Interviewer: The target is an N-acetyltransferase domain-containing protein from Pseudomonadota.

Target sequence: MPIKEYIHGDGKDYQLWGNVGRLIVDPAVHKKLGVAVSSKEKDVWWVNMTEKSCTTGFASARPMQNGNLHLRYFYSADDNAMELKTLVMRSVRYAREHGHKQIYTNQPRDMVWLAKLGFKPIPKEKGIFIKWEMEL

Starting binder: DLKEELEKEFNLGDKDEDFAEELIAYAKRLKKSYEKYNDDDDGEDEDEKKAYIKKLVKEILKAYLKKQ

The predicted pose of the binder on its target:
Amino acid sequence: MPIKEYIHGDGKDYQLWGNVGRLIVDPAVHKKLGVAVSSKEKDVWWVNMTEKSCTTGFASARPMQNGNLHLRYFYSADDNAMELKTLVMRSVRYAREHGHKQIYTNQPRDMVWLAKLGFKPIPKEKGIFIKWEMEL
Amino acid sequence: DLKEELEKEFNLGDKDEDFAEELIAYAKRLKKSYEKYNDDDDGEDEDEKKAYIKKLVKEILKAYLKKQ
């Protein structure tokens, strides 16, 4: 199934929230991600769905004032590794196509599969979450 | 009171009450999460954060009700 792209605030928010609203408010999703999911206008979303329009996963990113793209969330209900990698790489493609200088995400330091996609971890003394970044 | 605002603005029935309670709990988690993991523009004040959380909750509720 093709991934659907939405930009919060572009006139299709009804469809966006119809597809992901139940997931982004769900405390089980927040626990899995380690953070509550939010959105602002201009955030870009990628939504993966079955043929029956059941959402299986999503990602969301925010264009930052400095020209970087902040990949804020990527989620798979079944922890499907291919789905997660596909969503992340979709965000990387978006960043390249829109001229972002860097894409970055704050994720657990043990999420080493990000390195295989080309993200580099930024060392930090404490905490589970570190910045992973890719120069574009 | 966010619950009273949602019930009044959207004329919520008994079937929608559980989702409204989920949204209220979600708004509380958003405020807590921002305090801990906010790496967005730090120039937003508390009133702006409250307003945008409320707006987001209402957008999600509106979409849920139209899907009914």
């Amino acid at each position: 199934m093709p991934i659907k792209e939405y930009i919060h605030g572009d006139g299709k928010d009804y469809q966006l929230w119809g597809n992901v609203g139940r997931l982004i408010v769900d405390p089980a999703v927040h626990k899995k991600l380690g953070v509550a999911v939010s959105s602002k206008e201009k955030d870009v979303w990628w939504v993966n769905m079955t043929e029956k329009s059941c959402t299986t996963g999503f990602a969301s990113a925010r264009p930052m004032q400095n020209g970087n793209l902040h990949l804020r969330y990527f989620y798979s209900a079944d922890d499907n590794a291919m789905e997660l990698k596909t969503l992340v790489m979709r965000s990387v493609r978006y960043a390249r196509e829109h001229g972002h200088k860097q894409i970055y995400t704050n994720q657990p330091r043990d999420m080493v599969w990000l390195a295989k996609l080309g993200f580099k971890p930024i060392p930090k003394e404490k905490g589970i979450f570190i910045k992973w970044e890719m120069e574009l | 009171d966010l619950k009273e605002e949602l019930e009044k603005e959207f004329n919520l029935g008994d079937k929608d009450e559980d989702f409204a309670e989920e949204l209220i709990a979600y708004a509380k988690r958003l405020k807590k999460s921002y305090e801990k993991y906010n790496d967005d523009d730090d120039g937003e004040d508390e009133d702006e954060k409250k307003a945008y959380i409320k707006k987001l909750v209402k957008e999600i509720l509106k979409a849920y009700l139209k899907k009914q």

Designer: Every structure and binding outcome discussed here is computed rather than measured.

Interviewer: The first step is Y52R, in the binder's third helix, where the tyrosine rests against the target's K40. What happens?

Designer: The mutation is predicted to strengthen binding, and it is carried forward. R52 still lies against K40, which hardly explains the gain. The benefit may be indirect: binder E35 and N38 form hydrogen bonds with target S38 and H70, although binder Y37 leaves target V35 and binder E44 loses its salt bridge to K40.

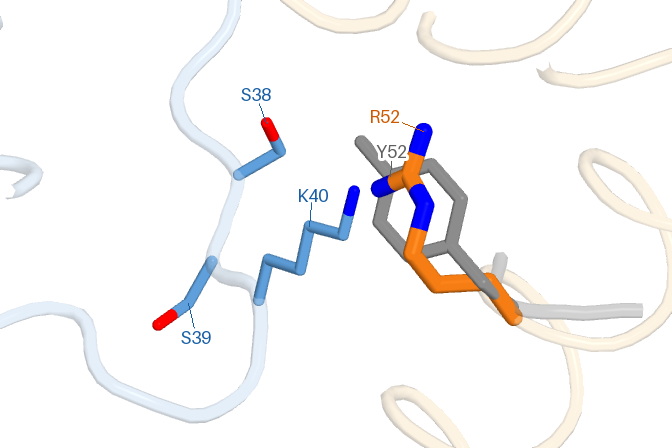
Y52R beside target S38, S39 and K40, with the old side chain gray, the new one orange and target residues blue. In every panel, a dashed line is a polar contact in that particular model; the text goes by what most predictions agree on, which may be fewer bonds.

Interviewer: Next is K66R, near the end of that helix, where the lysine lies against target Y14.

Designer: Predicted binding is about the same, so the lysine stays. Arginine also meets Y14, and either long, positive side chain can plausibly lie along an aromatic ring.

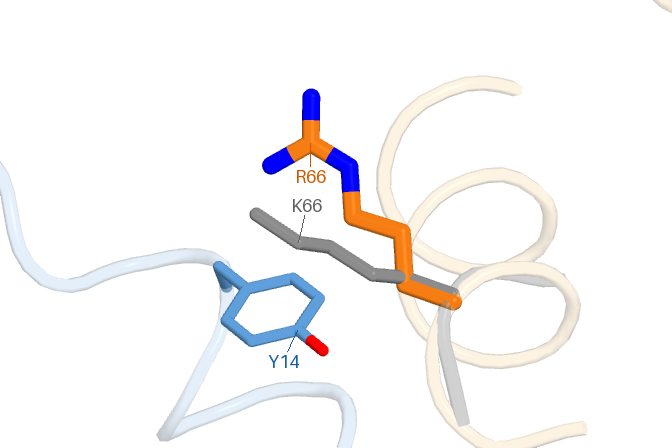
K66R with target Y14.

Interviewer: In the binder's second helix, Y26 touches target V25, H30 and V37 and hydrogen-bonds to the V37 backbone. What does Y26M do?

Designer: It is expected to reduce affinity sharply, and is dropped. The binder cannot be placed reliably on the target. Methionine is hydrophobic but has neither a ring nor a hydroxyl, so tyrosine's shape, its hydrogen bond or both probably matter.

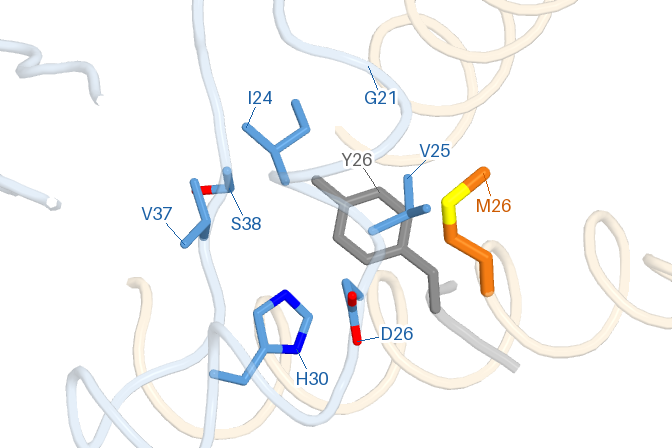
Y26M laid onto the earlier design's pose, near target V25, H30 and V37.

Interviewer: And Y26R, replacing the same tyrosine?

Designer: The modelled interaction again gets much weaker, with no dependable placement. Arginine can donate hydrogen bonds, but its flexible, charged side chain seems a poor substitute for a ring among valines. Y26 stays.

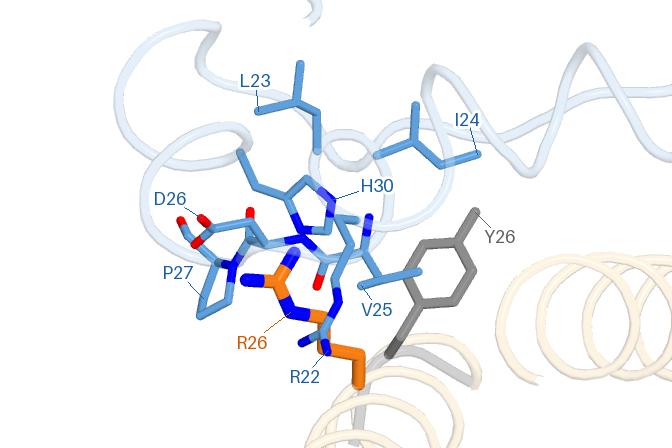
Y26R laid onto the earlier design's pose, near target I24, V25 and H30.

Interviewer: Then comes D16F/K62R/K66R. Binder D16, in the second helix, has no lasting target contact. In the third, K62 grazes target Y14 and K66 rests on it.

Designer: Expected affinity hardly moves, and none is kept. Both arginines lie against Y14, while F16 stays out of the interface. Extra contact with that ring apparently adds little.

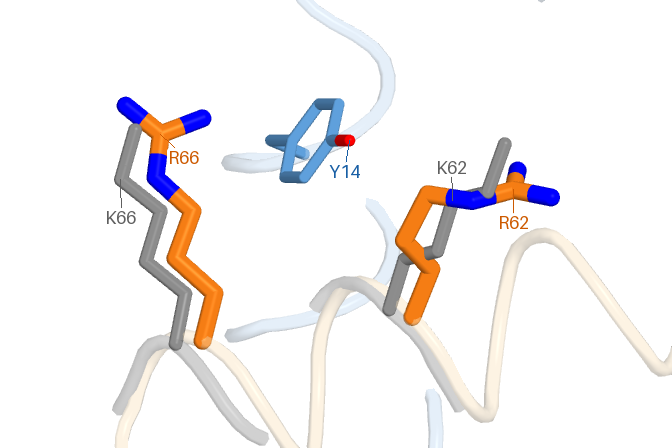
K62R and K66R with target Y14.

Interviewer: What about Y34D? This second-helix tyrosine makes no regular contact with the target.

Designer: Binding is predicted to stay much as it is, so the mutation is left out. The aspartate makes no regular contact either, which probably explains the tolerance. Binder E35 and N38 lose hydrogen bonds at no apparent cost.

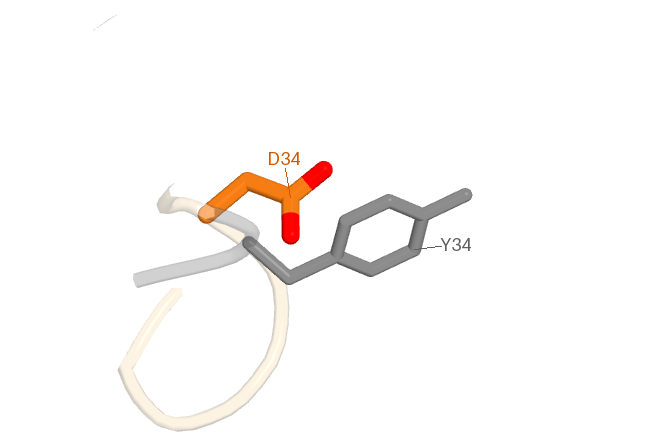
Y34D, with no target residue close enough to be drawn.

Interviewer: Now L23M/E35M/L56M. Binder L23 touches target V25. Binder E35 touches V35, hydrogen-bonds to S38 and forms a salt bridge with R72. In the third helix, L56 sits against target W17 and S38.

Designer: Together they are predicted to weaken binding greatly, and are discarded. M23 keeps V25 and M56 reaches additionally to I24 and S39, but M35 disengages, and binder Y37 and N38 lose contacts too. Removing the acid near R72 may contribute, or the flexible methionines may fit less well than the leucines. This step cannot separate those explanations.

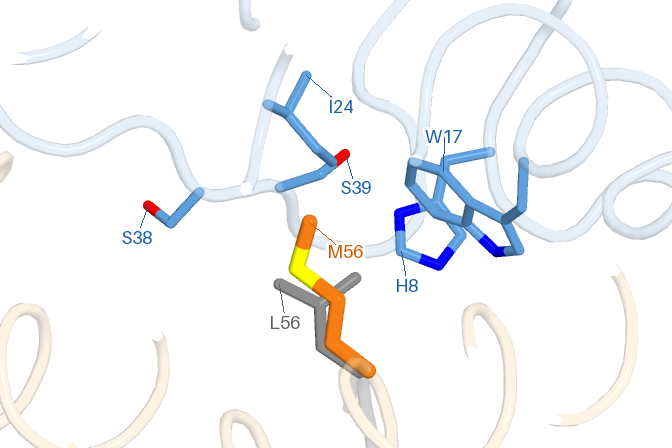
L56M with target W17, I24, S38 and S39.

Interviewer: How does Y26E/Y37S/K66A fare? Binder Y26 contacts target V25, H30 and V37, and K66 contacts Y14. Y37, in the second helix, touches target F129 and bonds to N106 through its own backbone.

Designer: Expected affinity falls steeply, no trustworthy pose emerges, and the set is dropped. Losing Y26 could be enough, given the single substitutions there, though the other mutations may add to the damage.

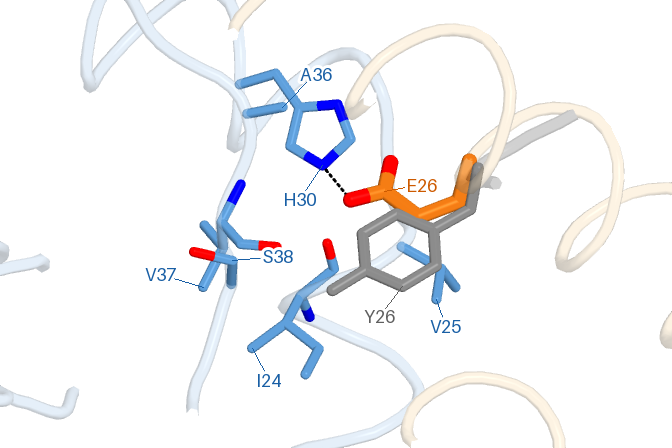
Y26E with target V25, H30 and V37.

Interviewer: The next step is L30F/E35K/L56Y. In the binder's second helix, L30 lies against target A36 and S38, and E35 engages V35, S38 and R72. Binder L56 touches W17 and S38.

Designer: The modelled interaction gets far weaker, and this set also goes. Without a credible pose I can only suggest reasons: two larger rings may crowd the target loop around S38, and lysine puts positive charge where an acid paired with R72.

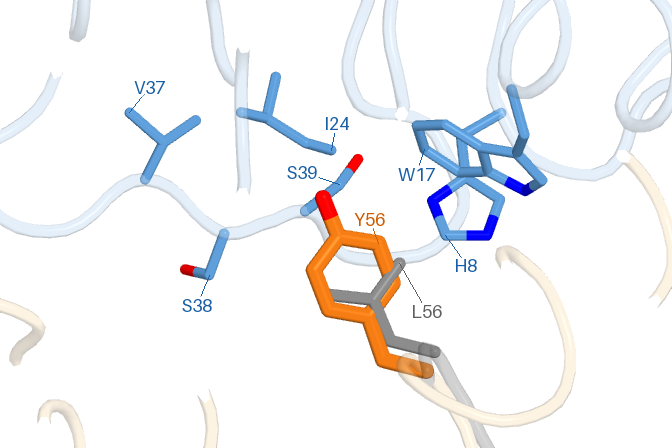
L56Y with target W17, I24, S38 and S39.

Interviewer: What of N38L/I60A/Y64V? Binder N38, in the second helix, hydrogen-bonds with target H70 and R72. In the third, I60 nestles among target W17, G21, I24 and V25, and Y64 lies against R22.

Designer: A large drop in affinity is expected, so these are not kept. The binder shifts: L38 now meets target A36, A60 retains only V25, and V64 loses touch. Binder L23, Y26 and L30 also give up contacts. Shrinking two large side chains probably leaves gaps, while leucine cannot reproduce asparagine's side-chain hydrogen bonds, but the individual shares are unknown.

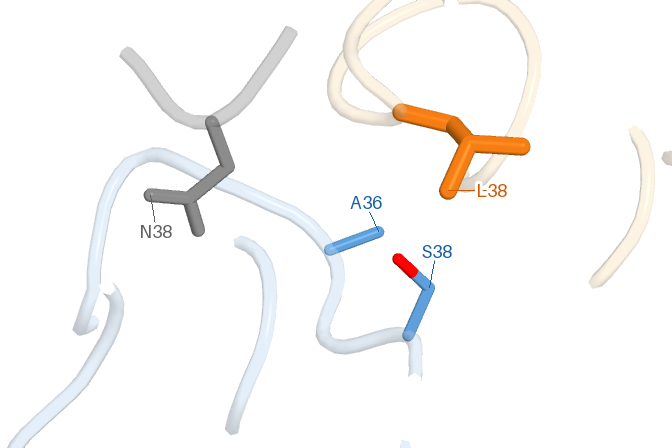
N38L near target A36 and S38, with the old binder laid onto the new pose.

Interviewer: Binder E59, in the third helix, hydrogen-bonds to target H8 and W17 but sits near the similarly charged D13. What does E59F do?

Designer: It leaves predicted binding essentially unchanged, and E59 remains. The phenylalanine settles against D13, Y14 and W17. Aromatic contact and relief from charge repulsion may roughly offset the lost hydrogen bonds.

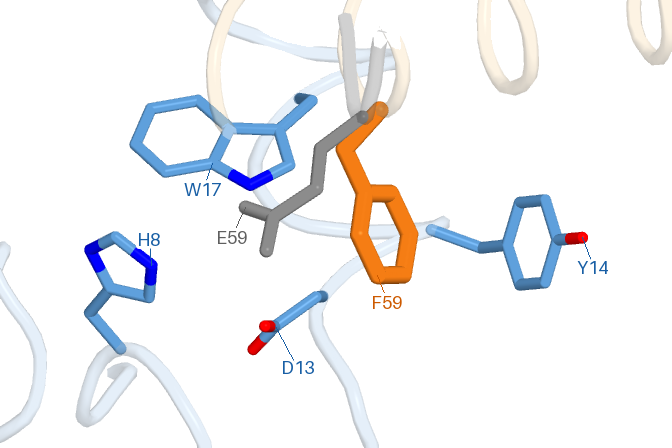
E59F with target H8, D13, Y14 and W17.

Interviewer: Next, Y26R/N38D/D41E, all in the binder's second helix. Y26 contacts target V25, H30 and V37, N38 bonds with H70 and R72, and D41 has no persistent partner.

Designer: This is predicted to weaken binding severely and is set aside. The binder's position becomes uncertain, as with Y26R alone, so we learn little about the other two mutations.

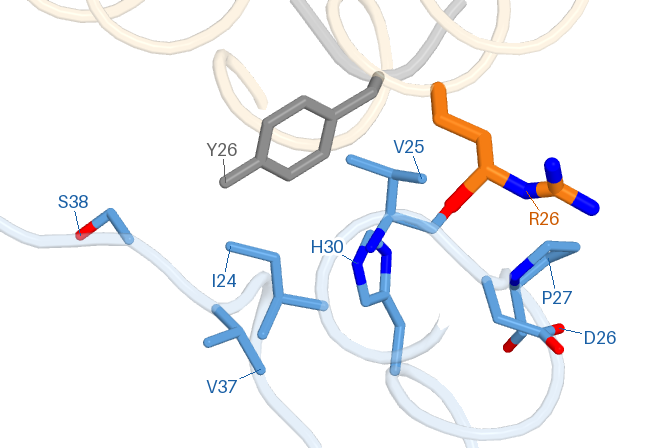
Y26R with target V25, H30 and V37.

Interviewer: And F19E/R29Q/Y64N? Binder F19 and Y64, from the second and third helices, both lie against target R22. Binder R29 touches target P27 and hydrogen-bonds to H30 and the V25 backbone.

Designer: The modelled interaction becomes much weaker, and none is retained. E19 makes no lasting contact, despite being opposite in charge to R22, and Q29 only brushes P27. N64 still touches R22 and bonds to the target's W17 backbone. Aromatic rings can lie favorably against arginine, so removing both is a plausible cause, though not an isolated one.

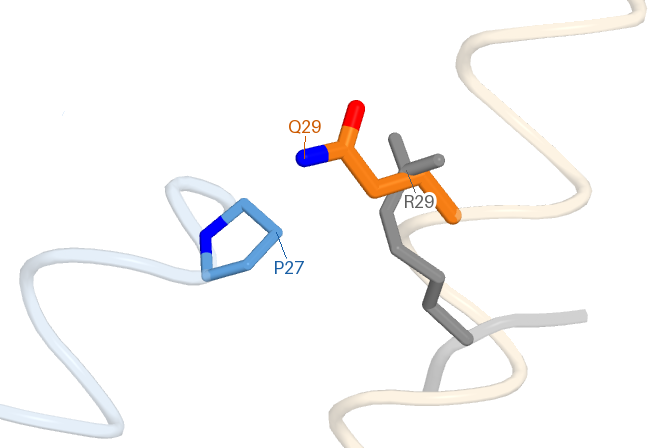
R29Q near target P27, with the old binder laid onto the new pose.

Interviewer: Then L23I/R29E/K66Q. Binder L23 touches target V25, R29 engages V25, P27 and H30, and K66 rests on Y14.

Designer: Expected affinity is about level, so the best design so far stands. All three new residues make only glancing contact, while binder F19 and E22 move against V25, perhaps compensating. R29's hydrogen bonds appear dispensable here, which points more toward the lost rings in the previous step.

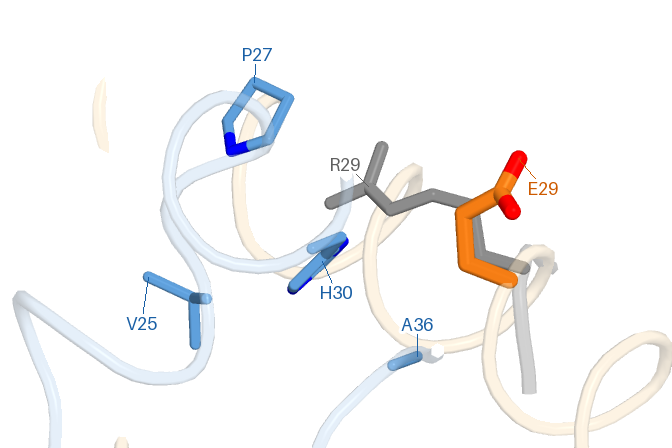
R29E with target V25, P27, H30 and A36.

Interviewer: What about L30A/K66R/K67Q? Binder L30 touches target A36 and S38, and K66 touches Y14. K67, at the end of the third helix, hydrogen-bonds to the target's G18 backbone.

Designer: The combination is expected to enhance affinity, and all three are carried forward. A30 just grazes A36, R66 stays on Y14, and Q67 lightly meets Y14 and G18. Binder Y26 trades side-chain contact with target H30 and V37 for I24, keeping its hydrogen bond, and binder D41 gains target M64 and H70. The smaller alanine may let the helix settle differently. K66R alone made little difference earlier, but neither of its companions is tested separately.

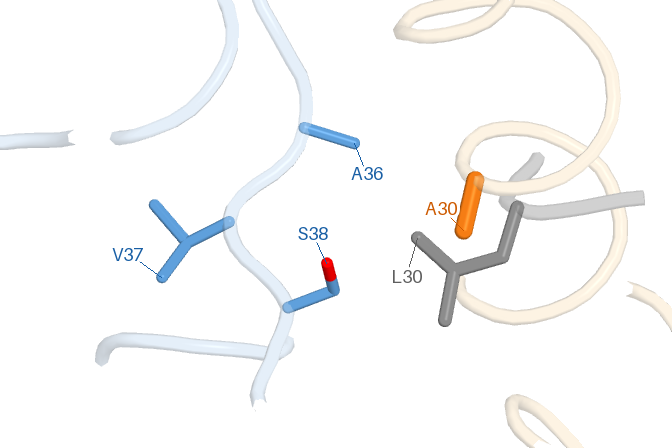
L30A with target A36, V37 and S38.

Interviewer: On that design, Y37F alters the binder tyrosine lying against target F129. What is the result?

Designer: There is no appreciable change in predicted binding, and Y37 stays. Phenylalanine keeps F129 and also touches target N106, suggesting the hydroxyl contributes little.

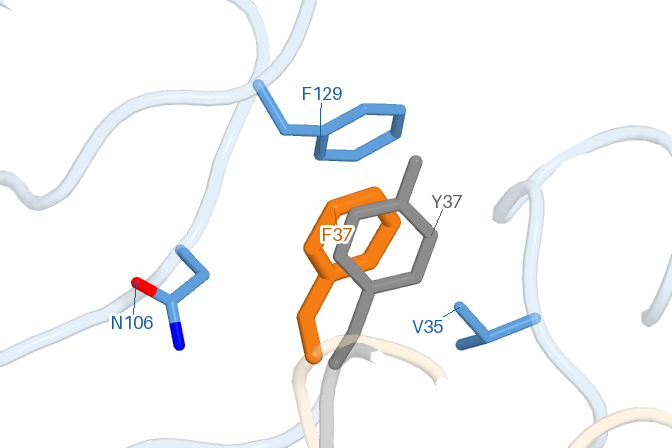
Y37F with target V35, N106 and F129.

Interviewer: And Y34V, where the binder's tyrosine still has no regular target partner?

Designer: The modelled interaction is about as strong as before, and valine is not adopted. It too stays clear of the target, although binder Y37 and D41 lose some contacts. As with aspartate, this position seems permissive.

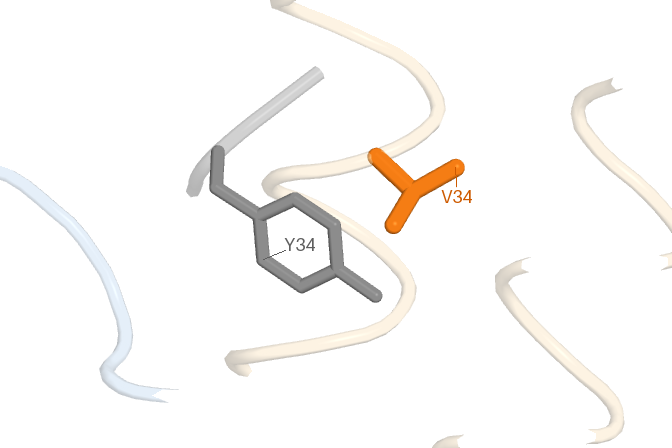
Y34V with the old binder laid onto the new pose and no target residue close enough to be drawn.

Interviewer: D39E lengthens a second-helix acid that has no stable target contact in the best design so far.

Designer: Expected affinity holds steady, so D39 remains. Glutamate finds no partner either, and with the charge preserved there is little reason for a difference.

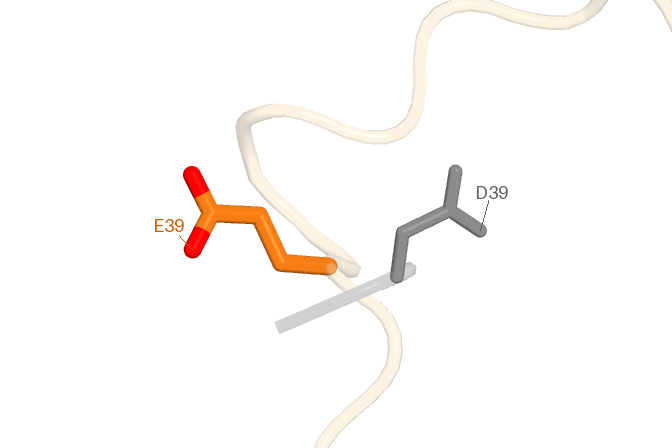
D39E, with no target residue close enough to be drawn.

Interviewer: Now S33A/D42L/E44Q. In the binder's second helix, S33 skims target H30, V35 and A36, and D42 forms salt bridges with K40 and R62. E44, in the following loop, has no consistent contact.

Designer: These are predicted to weaken binding and are not kept. A33 and Q44 make only faint contacts, L42 leaves the interface, and binder D41 loses target M64. Removing negative charge beside a positive target patch is the likeliest reason, though D42L is not tested alone.

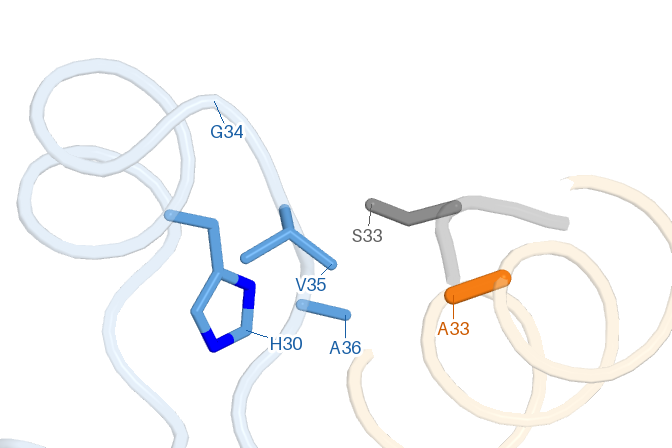
S33A with target H30, G34, V35 and A36.

Interviewer: Which design is best overall?

Designer: The one carrying L30A/Y52R/K66R/K67Q. It is predicted to bind far more strongly than the starting binder, with a confidently modelled interface.

Final binder: DLKEELEKEFNLGDKDEDFAEELIAYAKRAKKSYEKYNDDDDGEDEDEKKARIKKLVKEILKAYLRQQ

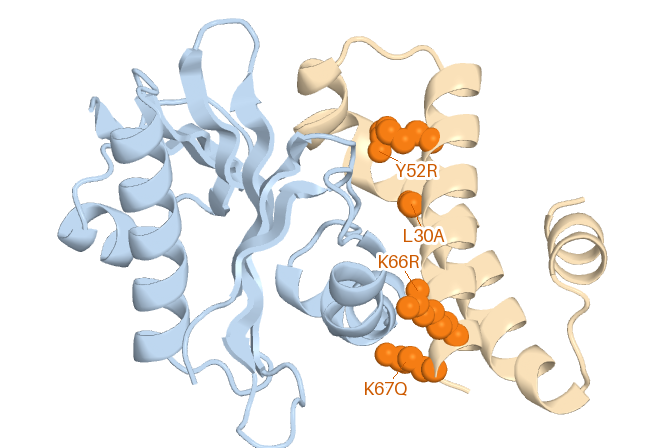
The final complex, with the target pale blue, the binder pale orange and side chains that differ from the start as orange spheres.

Interviewer: What does this target want from a binder?

Designer: Most clearly, the predictions favor tyrosine at binder position 26, lying against target I24 and V25 and hydrogen-bonding to the V37 backbone. Combined mutations suggest keeping hydrophobic L56 and I60 against target W17, aromatic F19 and Y64 against R22, and acidic D41 and D42 facing R72, R62 and K40. Arginine is favored over tyrosine at binder position 52, and alanine at 30 is favored in company with R66 and Q67.

Binder positions 29, 34, 39, 59 and 66 appear more forgiving, and either tyrosine or phenylalanine suits 37. The predictions argue against replacing Y26 and, less directly, against crowding the target's S38 loop, shrinking the hydrophobic contacts or removing acids near its positive patch.